Engineer: The target is a nuclease domain-containing protein from Rhodobacterales.

Target sequence: MSYYNPHLMTKVVSSHIMKAANGKPCTLRIASFYPGHTCSSDDTTVGCHLSAGGKGTSTKETVLAVSFGCKACHDILDGRDWKRTEYIKEKYPMAFMERVLSSLIETQAMLVDDGLIVVPGAKILRSY

Starting nanobody, numbered sequentially along the chain: EVQLVESGGGLVQAGGSLRLSCVASGITLSITPMAWYRQPPGNERDWVATIIFDDTHYADSVKGRFTVSRDNAKNTLYLQMNSLEPEDTATYYCWDTFNGIWGQGTLVTVSS

Everything we say about binding comes from computed structures, not measurements.

Engineer: What happens to the nanobody with P33I/I52E/F53W/T97F?

Analyst: The predicted effect is negative, and the mutant has no reliable placement on the target. Originally, P33 in CDR1 touches target F33, I52 and F53 in CDR2 meet target Y92, and T97 in CDR3 rests on target S32. A charge beside aromatic rings could be costly, as could the added bulk.

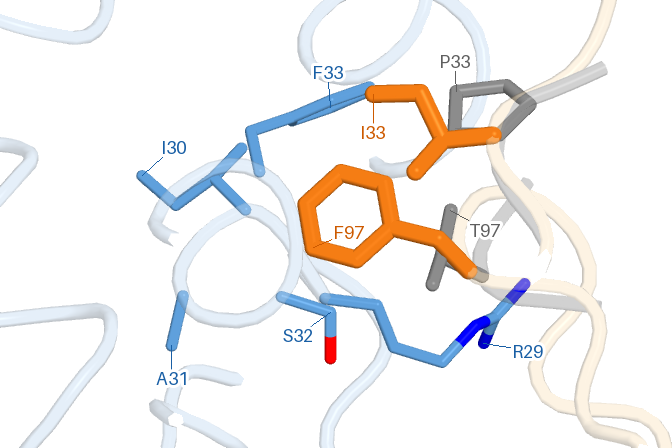
T97F and P33I overlaid on the earlier pose near target S32 and F33, with old side chains gray, new ones orange and target residues blue. Here and below, any dashes link polar atoms that lie close in one sampled model; the description keeps to bonds found in a majority of the models.

Engineer: And F53L alone?

Analyst: It is predicted to be harmless, with no real gain. The phenylalanine lies against target Y92, while leucine makes no consistent contact, so that ring seems dispensable. We keep the starting sequence.

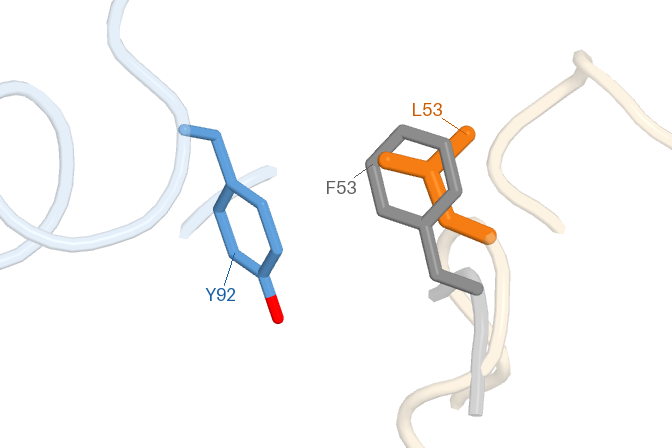
F53L beside target Y92.

Engineer: How does I52L/H57A/F98L/G100T fare?

Analyst: Computed binding goes down, and the docking becomes uncertain. Before the changes, I52 touches target F33 and Y92, and H57 in CDR2 covers target P35. In CDR3, F98 contacts target R29, E98 and R99, while G100 only grazes R29. Removing two rings may cost packing, but their effects aren't separable from the rest.

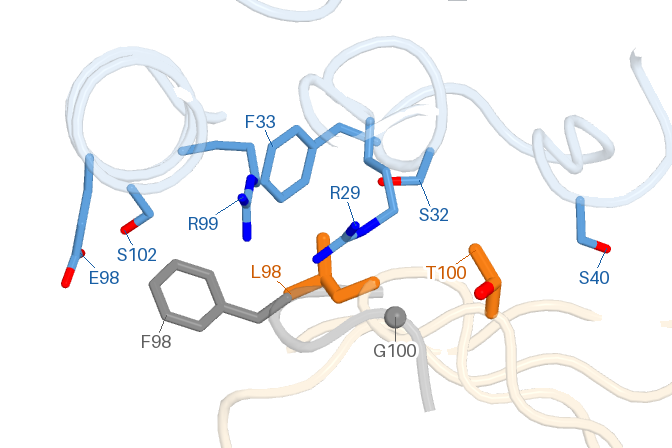
F98L and G100T near target R29, E98 and R99.

Engineer: What about T97N?

Analyst: It is predicted to improve binding greatly. Threonine simply rests on target S32. Asparagine keeps that contact and hydrogen bonds to target T38 and the backbone of S32 and H37. Its amide can both donate and accept hydrogen bonds, which probably suits this polar stretch. Binder T50 and I52 also gain contact with target P35, although W95 and F98 each lose a hydrogen bond. This becomes the working design.

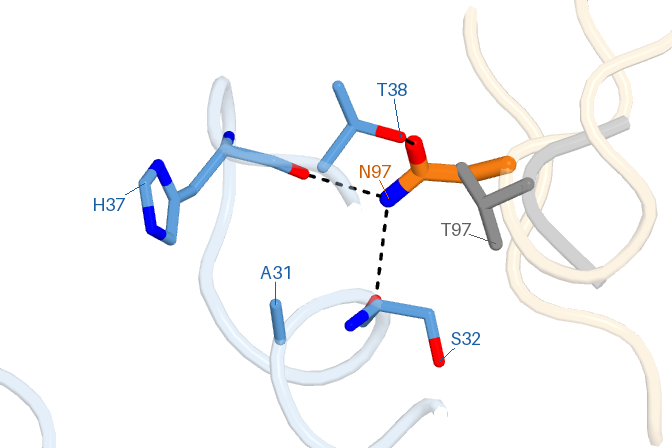
T97N near target S32, H37 and T38, with the old binder overlaid on the new pose.

Engineer: On that background, what does I52M/D55V/H57F/F98W do?

Analyst: The predicted effect is strongly negative, with no dependable complex to inspect. In the working design, D55 in CDR2 forms a salt bridge with target K91 and a hydrogen bond with Y92, and valine can do neither. Phenylalanine likewise cannot make H57's hydrogen bond to target Y87. With the packing residues I52 and F98 also replaced, the cause stays open.

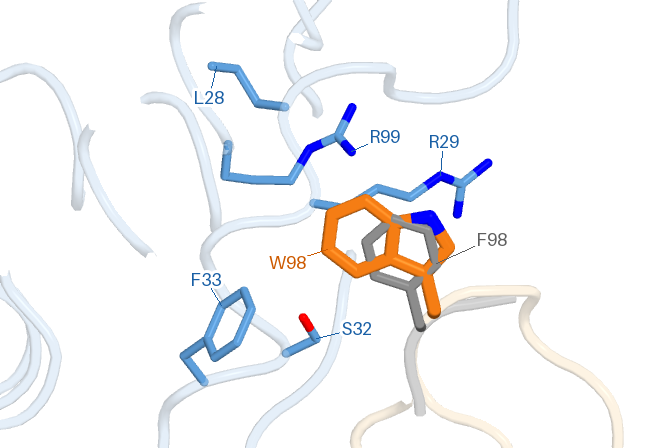
F98W overlaid on the earlier pose near target R29 and R99.

Engineer: And F53V/D55R/N97K/N99V?

Analyst: Computed binding drops sharply, and no trustworthy arrangement emerges. Arginine replaces the negative partner of target K91 with a like charge, and lysine removes the amide that bonds to target S32, H37 and T38. Either could hurt. The mutant also shrinks F53, which by now touches target F33, Y92 and A95, and replaces N99 at the edge of CDR3.

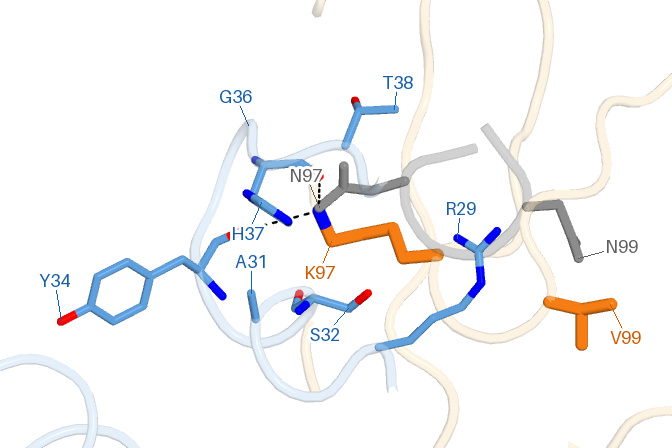
N97K and N99V near target R29, S32, H37 and T38.

Engineer: Where does P33R/I52L/F53Y/N97S come out?

Analyst: It is predicted to be very harmful, and its position on the target is unresolved. Binder P33 normally sits against target S32 and F33, where a long, charged arginine may fit poorly. Serine may be too short for N97's hydrogen bonds. Even the milder swaps at 52 and 53 alter side chains facing target F33 and Y92.

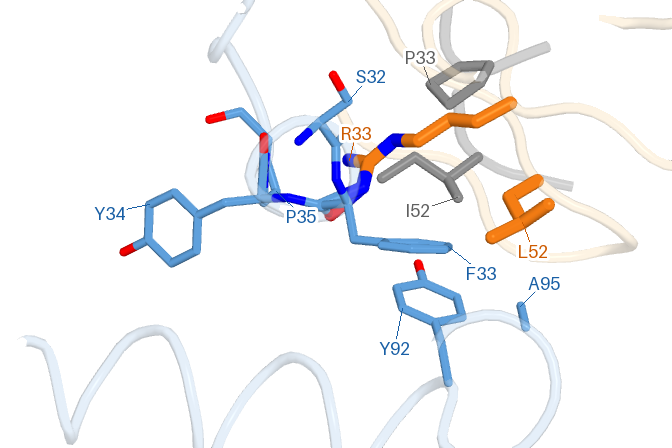
P33R and I52L near target S32, F33, P35 and Y92.

Engineer: What does T50L do?

Analyst: It is predicted to impair binding severely. T50, in CDR2, sits against target P35, whereas leucine only brushes target S32 and F33. Binder I52 also loses P35, and the hydrogen bonds from H57 to target Y87 and from N97 to target T38 disappear. I infer that the larger side chain disturbs how its neighbours seat.

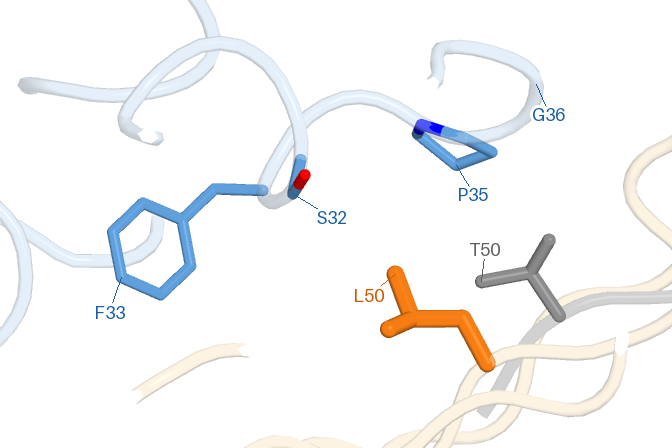
T50L among target S32, F33, P35 and G36.

Engineer: How about I31T/F53L/D54G/H57F?

Analyst: Computed binding goes up substantially, and the nanobody shifts on the target. In CDR1, T31 lightly touches target F33, A95 and E98, where isoleucine had no stable contact. L53 keeps only target Y92, and position 54 makes no consistent contact before or after. F57 still covers target P35, a good partner for an aromatic ring, but gives up the hydrogen bond to Y87.

Elsewhere, framework Y37 gains target T38, and W95 in CDR3 lies against target R29 and hydrogen bonds to S32. N97 trades its bonds to the S32 and H37 backbone for backbone bonding with target R29. F53L was neutral on the starting sequence, but no individual change can be credited here. All four join T97N in the working design.

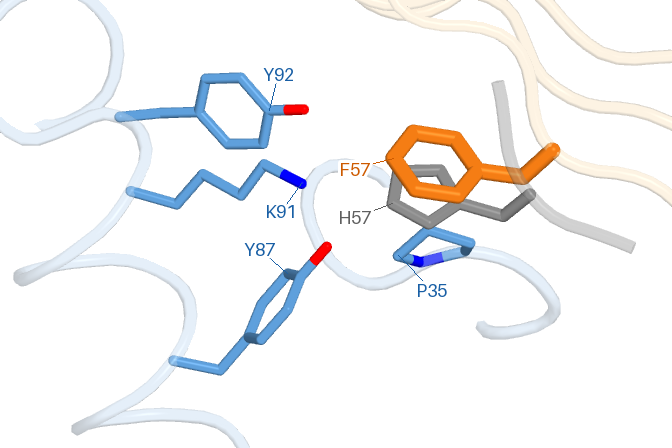
H57F near target P35, Y87, K91 and Y92.

Engineer: From there, what follows from T31Y/P33W/T50F/G100D?

Analyst: The predicted effect is heavily negative, with no convincing docking. Binder P33 contacts target S32 and F33, while T31, T50 and G100 touch the target only lightly. Three large rings replacing small side chains may crowd the surface around target F33 and P35, although the new aspartate could contribute too.

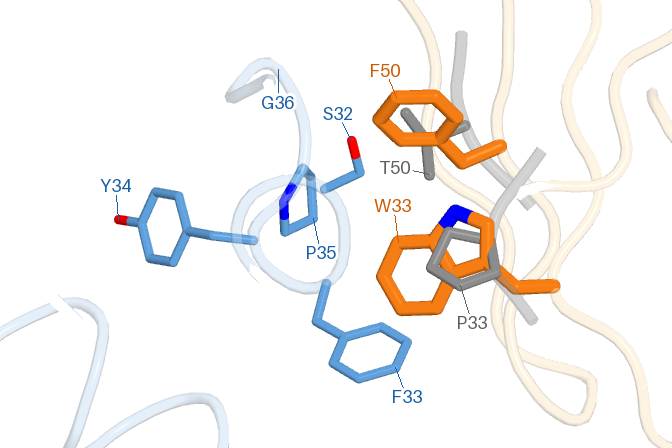
P33W and T50F near target S32, F33, P35 and G36.

Engineer: And I52V/F57N/F98L/N99R?

Analyst: Computed binding falls a long way, and the new contacts can't be established. Valine shortens I52, which meets target F33 and Y92, and asparagine removes the ring over target P35. F98 loses its ring too, and arginine at 99 puts a positive charge near target R29. Lost packing and repulsion are both plausible.

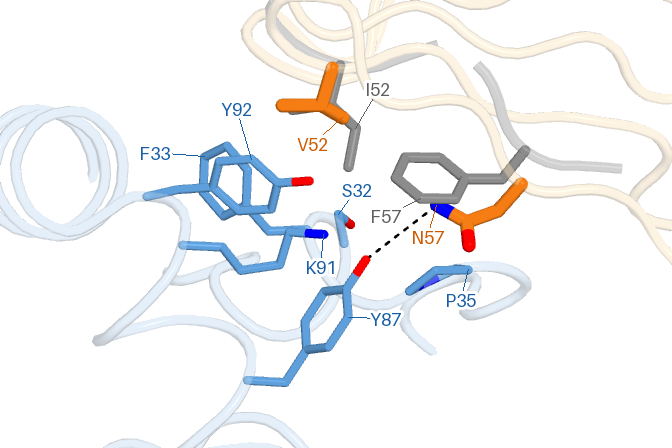
F57N and I52V near target F33, P35 and Y92.

Engineer: What do you see for T50H/W95M/F98W/N99Y?

Analyst: This mutant is predicted to impair binding greatly. H50 adds hydrogen bonds to the backbone of target S32 and G36, and W98 spreads over target F33, E98 and R99. Y99, like asparagine, only skims target R29. M95, however, loses both the tryptophan's packing on R29 and its hydrogen bond to S32. That loss may outweigh the gains, though nothing isolates it.

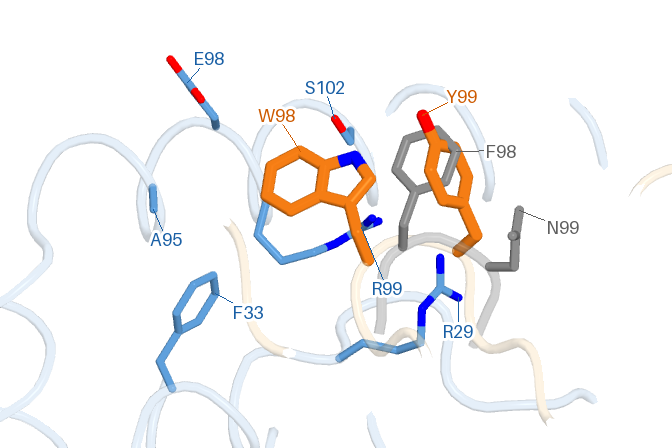
F98W and N99Y near target R29, F33, E98 and R99.

Engineer: What is the outlook for T31I/T50V/F98E/G100L?

Analyst: It is predicted to be highly harmful. V50 settles against target P35 and L100 against target P25 and R29, while I31 loses the threonine's light contacts. The new glutamate at 98 keeps the backbone bond to R29 but comes close to target E106, where like charges may repel. Binder W95 also leaves R29 and S32 for target T38.

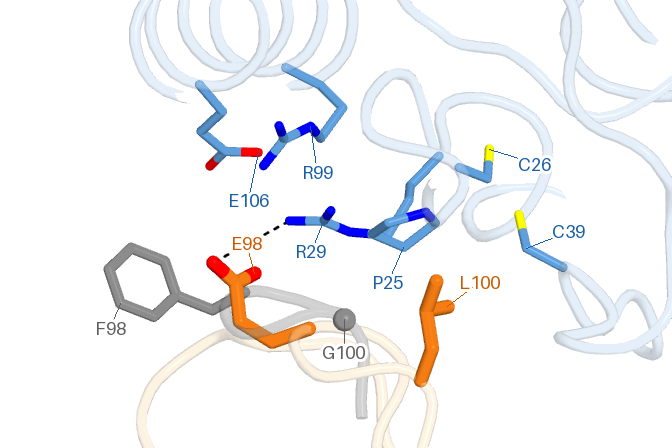
F98E and G100L near target P25, R29 and E106.

Engineer: What about N97F by itself?

Analyst: Computed binding goes down. Phenylalanine keeps its own backbone bond to target R29 and touches target S32 and F33, but the asparagine's bond to the R29 backbone is gone. Binder P33, Y37 and W95 lose packing on target S32, T38 and R29, respectively. The ring seems to unsettle its neighbours, despite new contacts by binder D55 and F98.

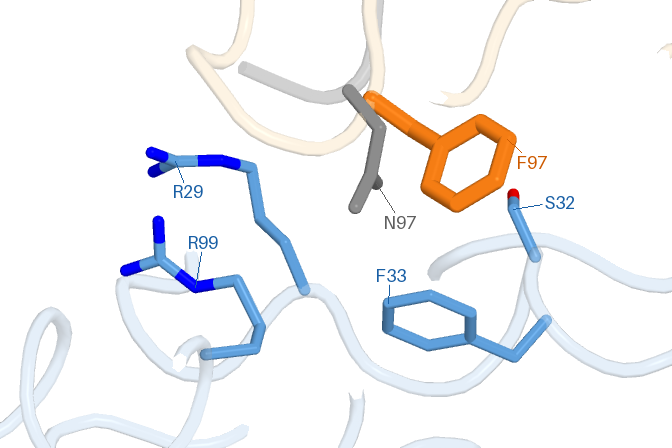
N97F near target R29, S32 and F33.

Engineer: And N99P?

Analyst: The predicted effect is negative, and large. Both residues only graze target R29, but neighbouring F98 loses its backbone hydrogen bond to R29, and binder Y37 loses target T38. Proline restricts the backbone and has no amide hydrogen, so it may distort CDR3.

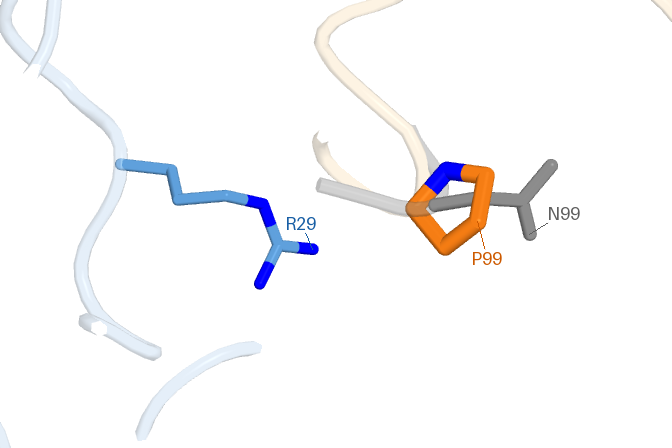
N99P beside target R29.

Engineer: How does F98L do on its own?

Analyst: Computed binding declines steeply. Leucine preserves the backbone bond to target R29 and adds contact with target S32, so its own contacts don't explain the drop. However, binder W95 loses R29 and S32, and Y37 loses target T38, even as N97 regains its earlier bonds to the S32 and H37 backbone. Phenylalanine may help hold the loop in position.

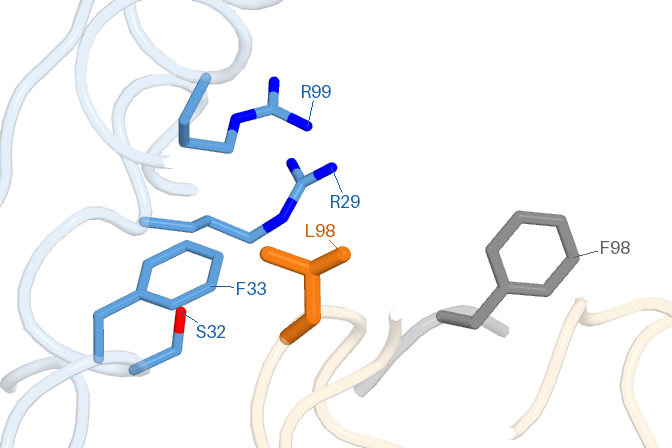
F98L near target R29 and S32, with the old binder overlaid on the new pose.

Engineer: What happens with N97Y?

Analyst: It is predicted to impair binding badly. Tyrosine still touches target S32 and bonds to R29 through its own backbone, but lacks the asparagine's bond to the R29 backbone. Binder P33, Y37 and W95 lose the same packing as with N97F. This suggests that the site suits a compact amide better than a ring, though the contacts don't show why tyrosine costs more.

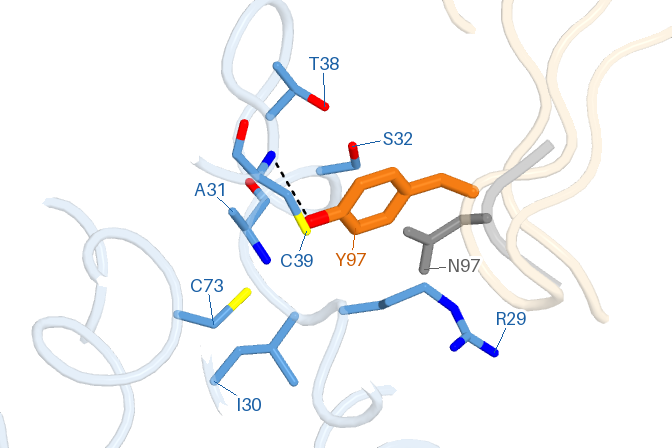
N97Y near target R29, S32 and T38.

Engineer: And N99Q?

Analyst: The predicted effect is negative. Glutamine is just one carbon longer and, like asparagine, only brushes target R29. Binder N97 gains a hydrogen bond to target S32, while Y37 loses target T38. Direct contacts explain little here, and loop shape may matter more.

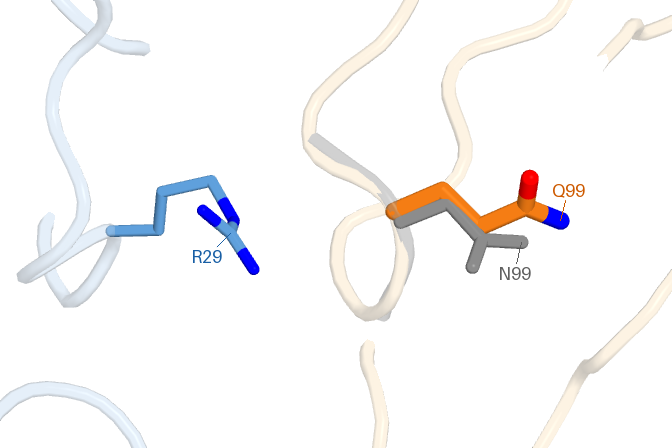
N99Q beside target R29.

Engineer: Which design is best overall?

Analyst: The working design, carrying I31T/F53L/D54G/H57F/T97N. It is predicted to bind far better than the start, with a confidently modelled interface.

Its sequence is: EVQLVESGGGLVQAGGSLRLSCVASGITLSTTPMAWYRQPPGNERDWVATIILGDTFYADSVKGRFTVSRDNAKNTLYLQMNSLEPEDTATYYCWDNFNGIWGQGTLVTVSS

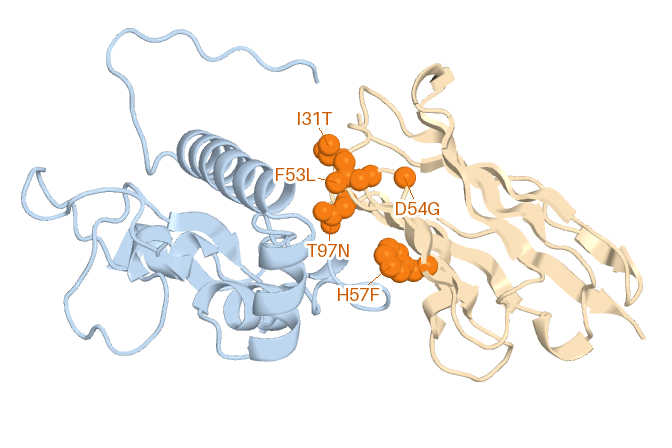
The final complex, with the target pale blue, the binder pale orange and side chains that differ from the start as orange spheres.

Engineer: So what does this target want from a binder?

Analyst: The predictions favor nonpolar packing around target F33, P35 and Y92, supplied by binder P33, W47, I52, L53 and F57, with D55 hydrogen bonding to Y92. Around target R29 and S32, they favor CDR3 with tryptophan at 95, a compact amide at 97, phenylalanine at 98 and asparagine at 99. Framework Y37 and W102 complete the interface against target T38. The support is most direct for N97, F98, N99 and T50, which were each varied alone.

They argue against leucine at 50 or 98, aromatic rings at 97, proline or glutamine at 99 and, less certainly, a negative charge near target E106. An extra contact is not enough: D55's salt bridge to target K91 returns in several mutants predicted to bind worse. The predictions tend to favor keeping W95, CDR3's hydrogen bonds to target R29 and Y37's contact with target T38 in place together.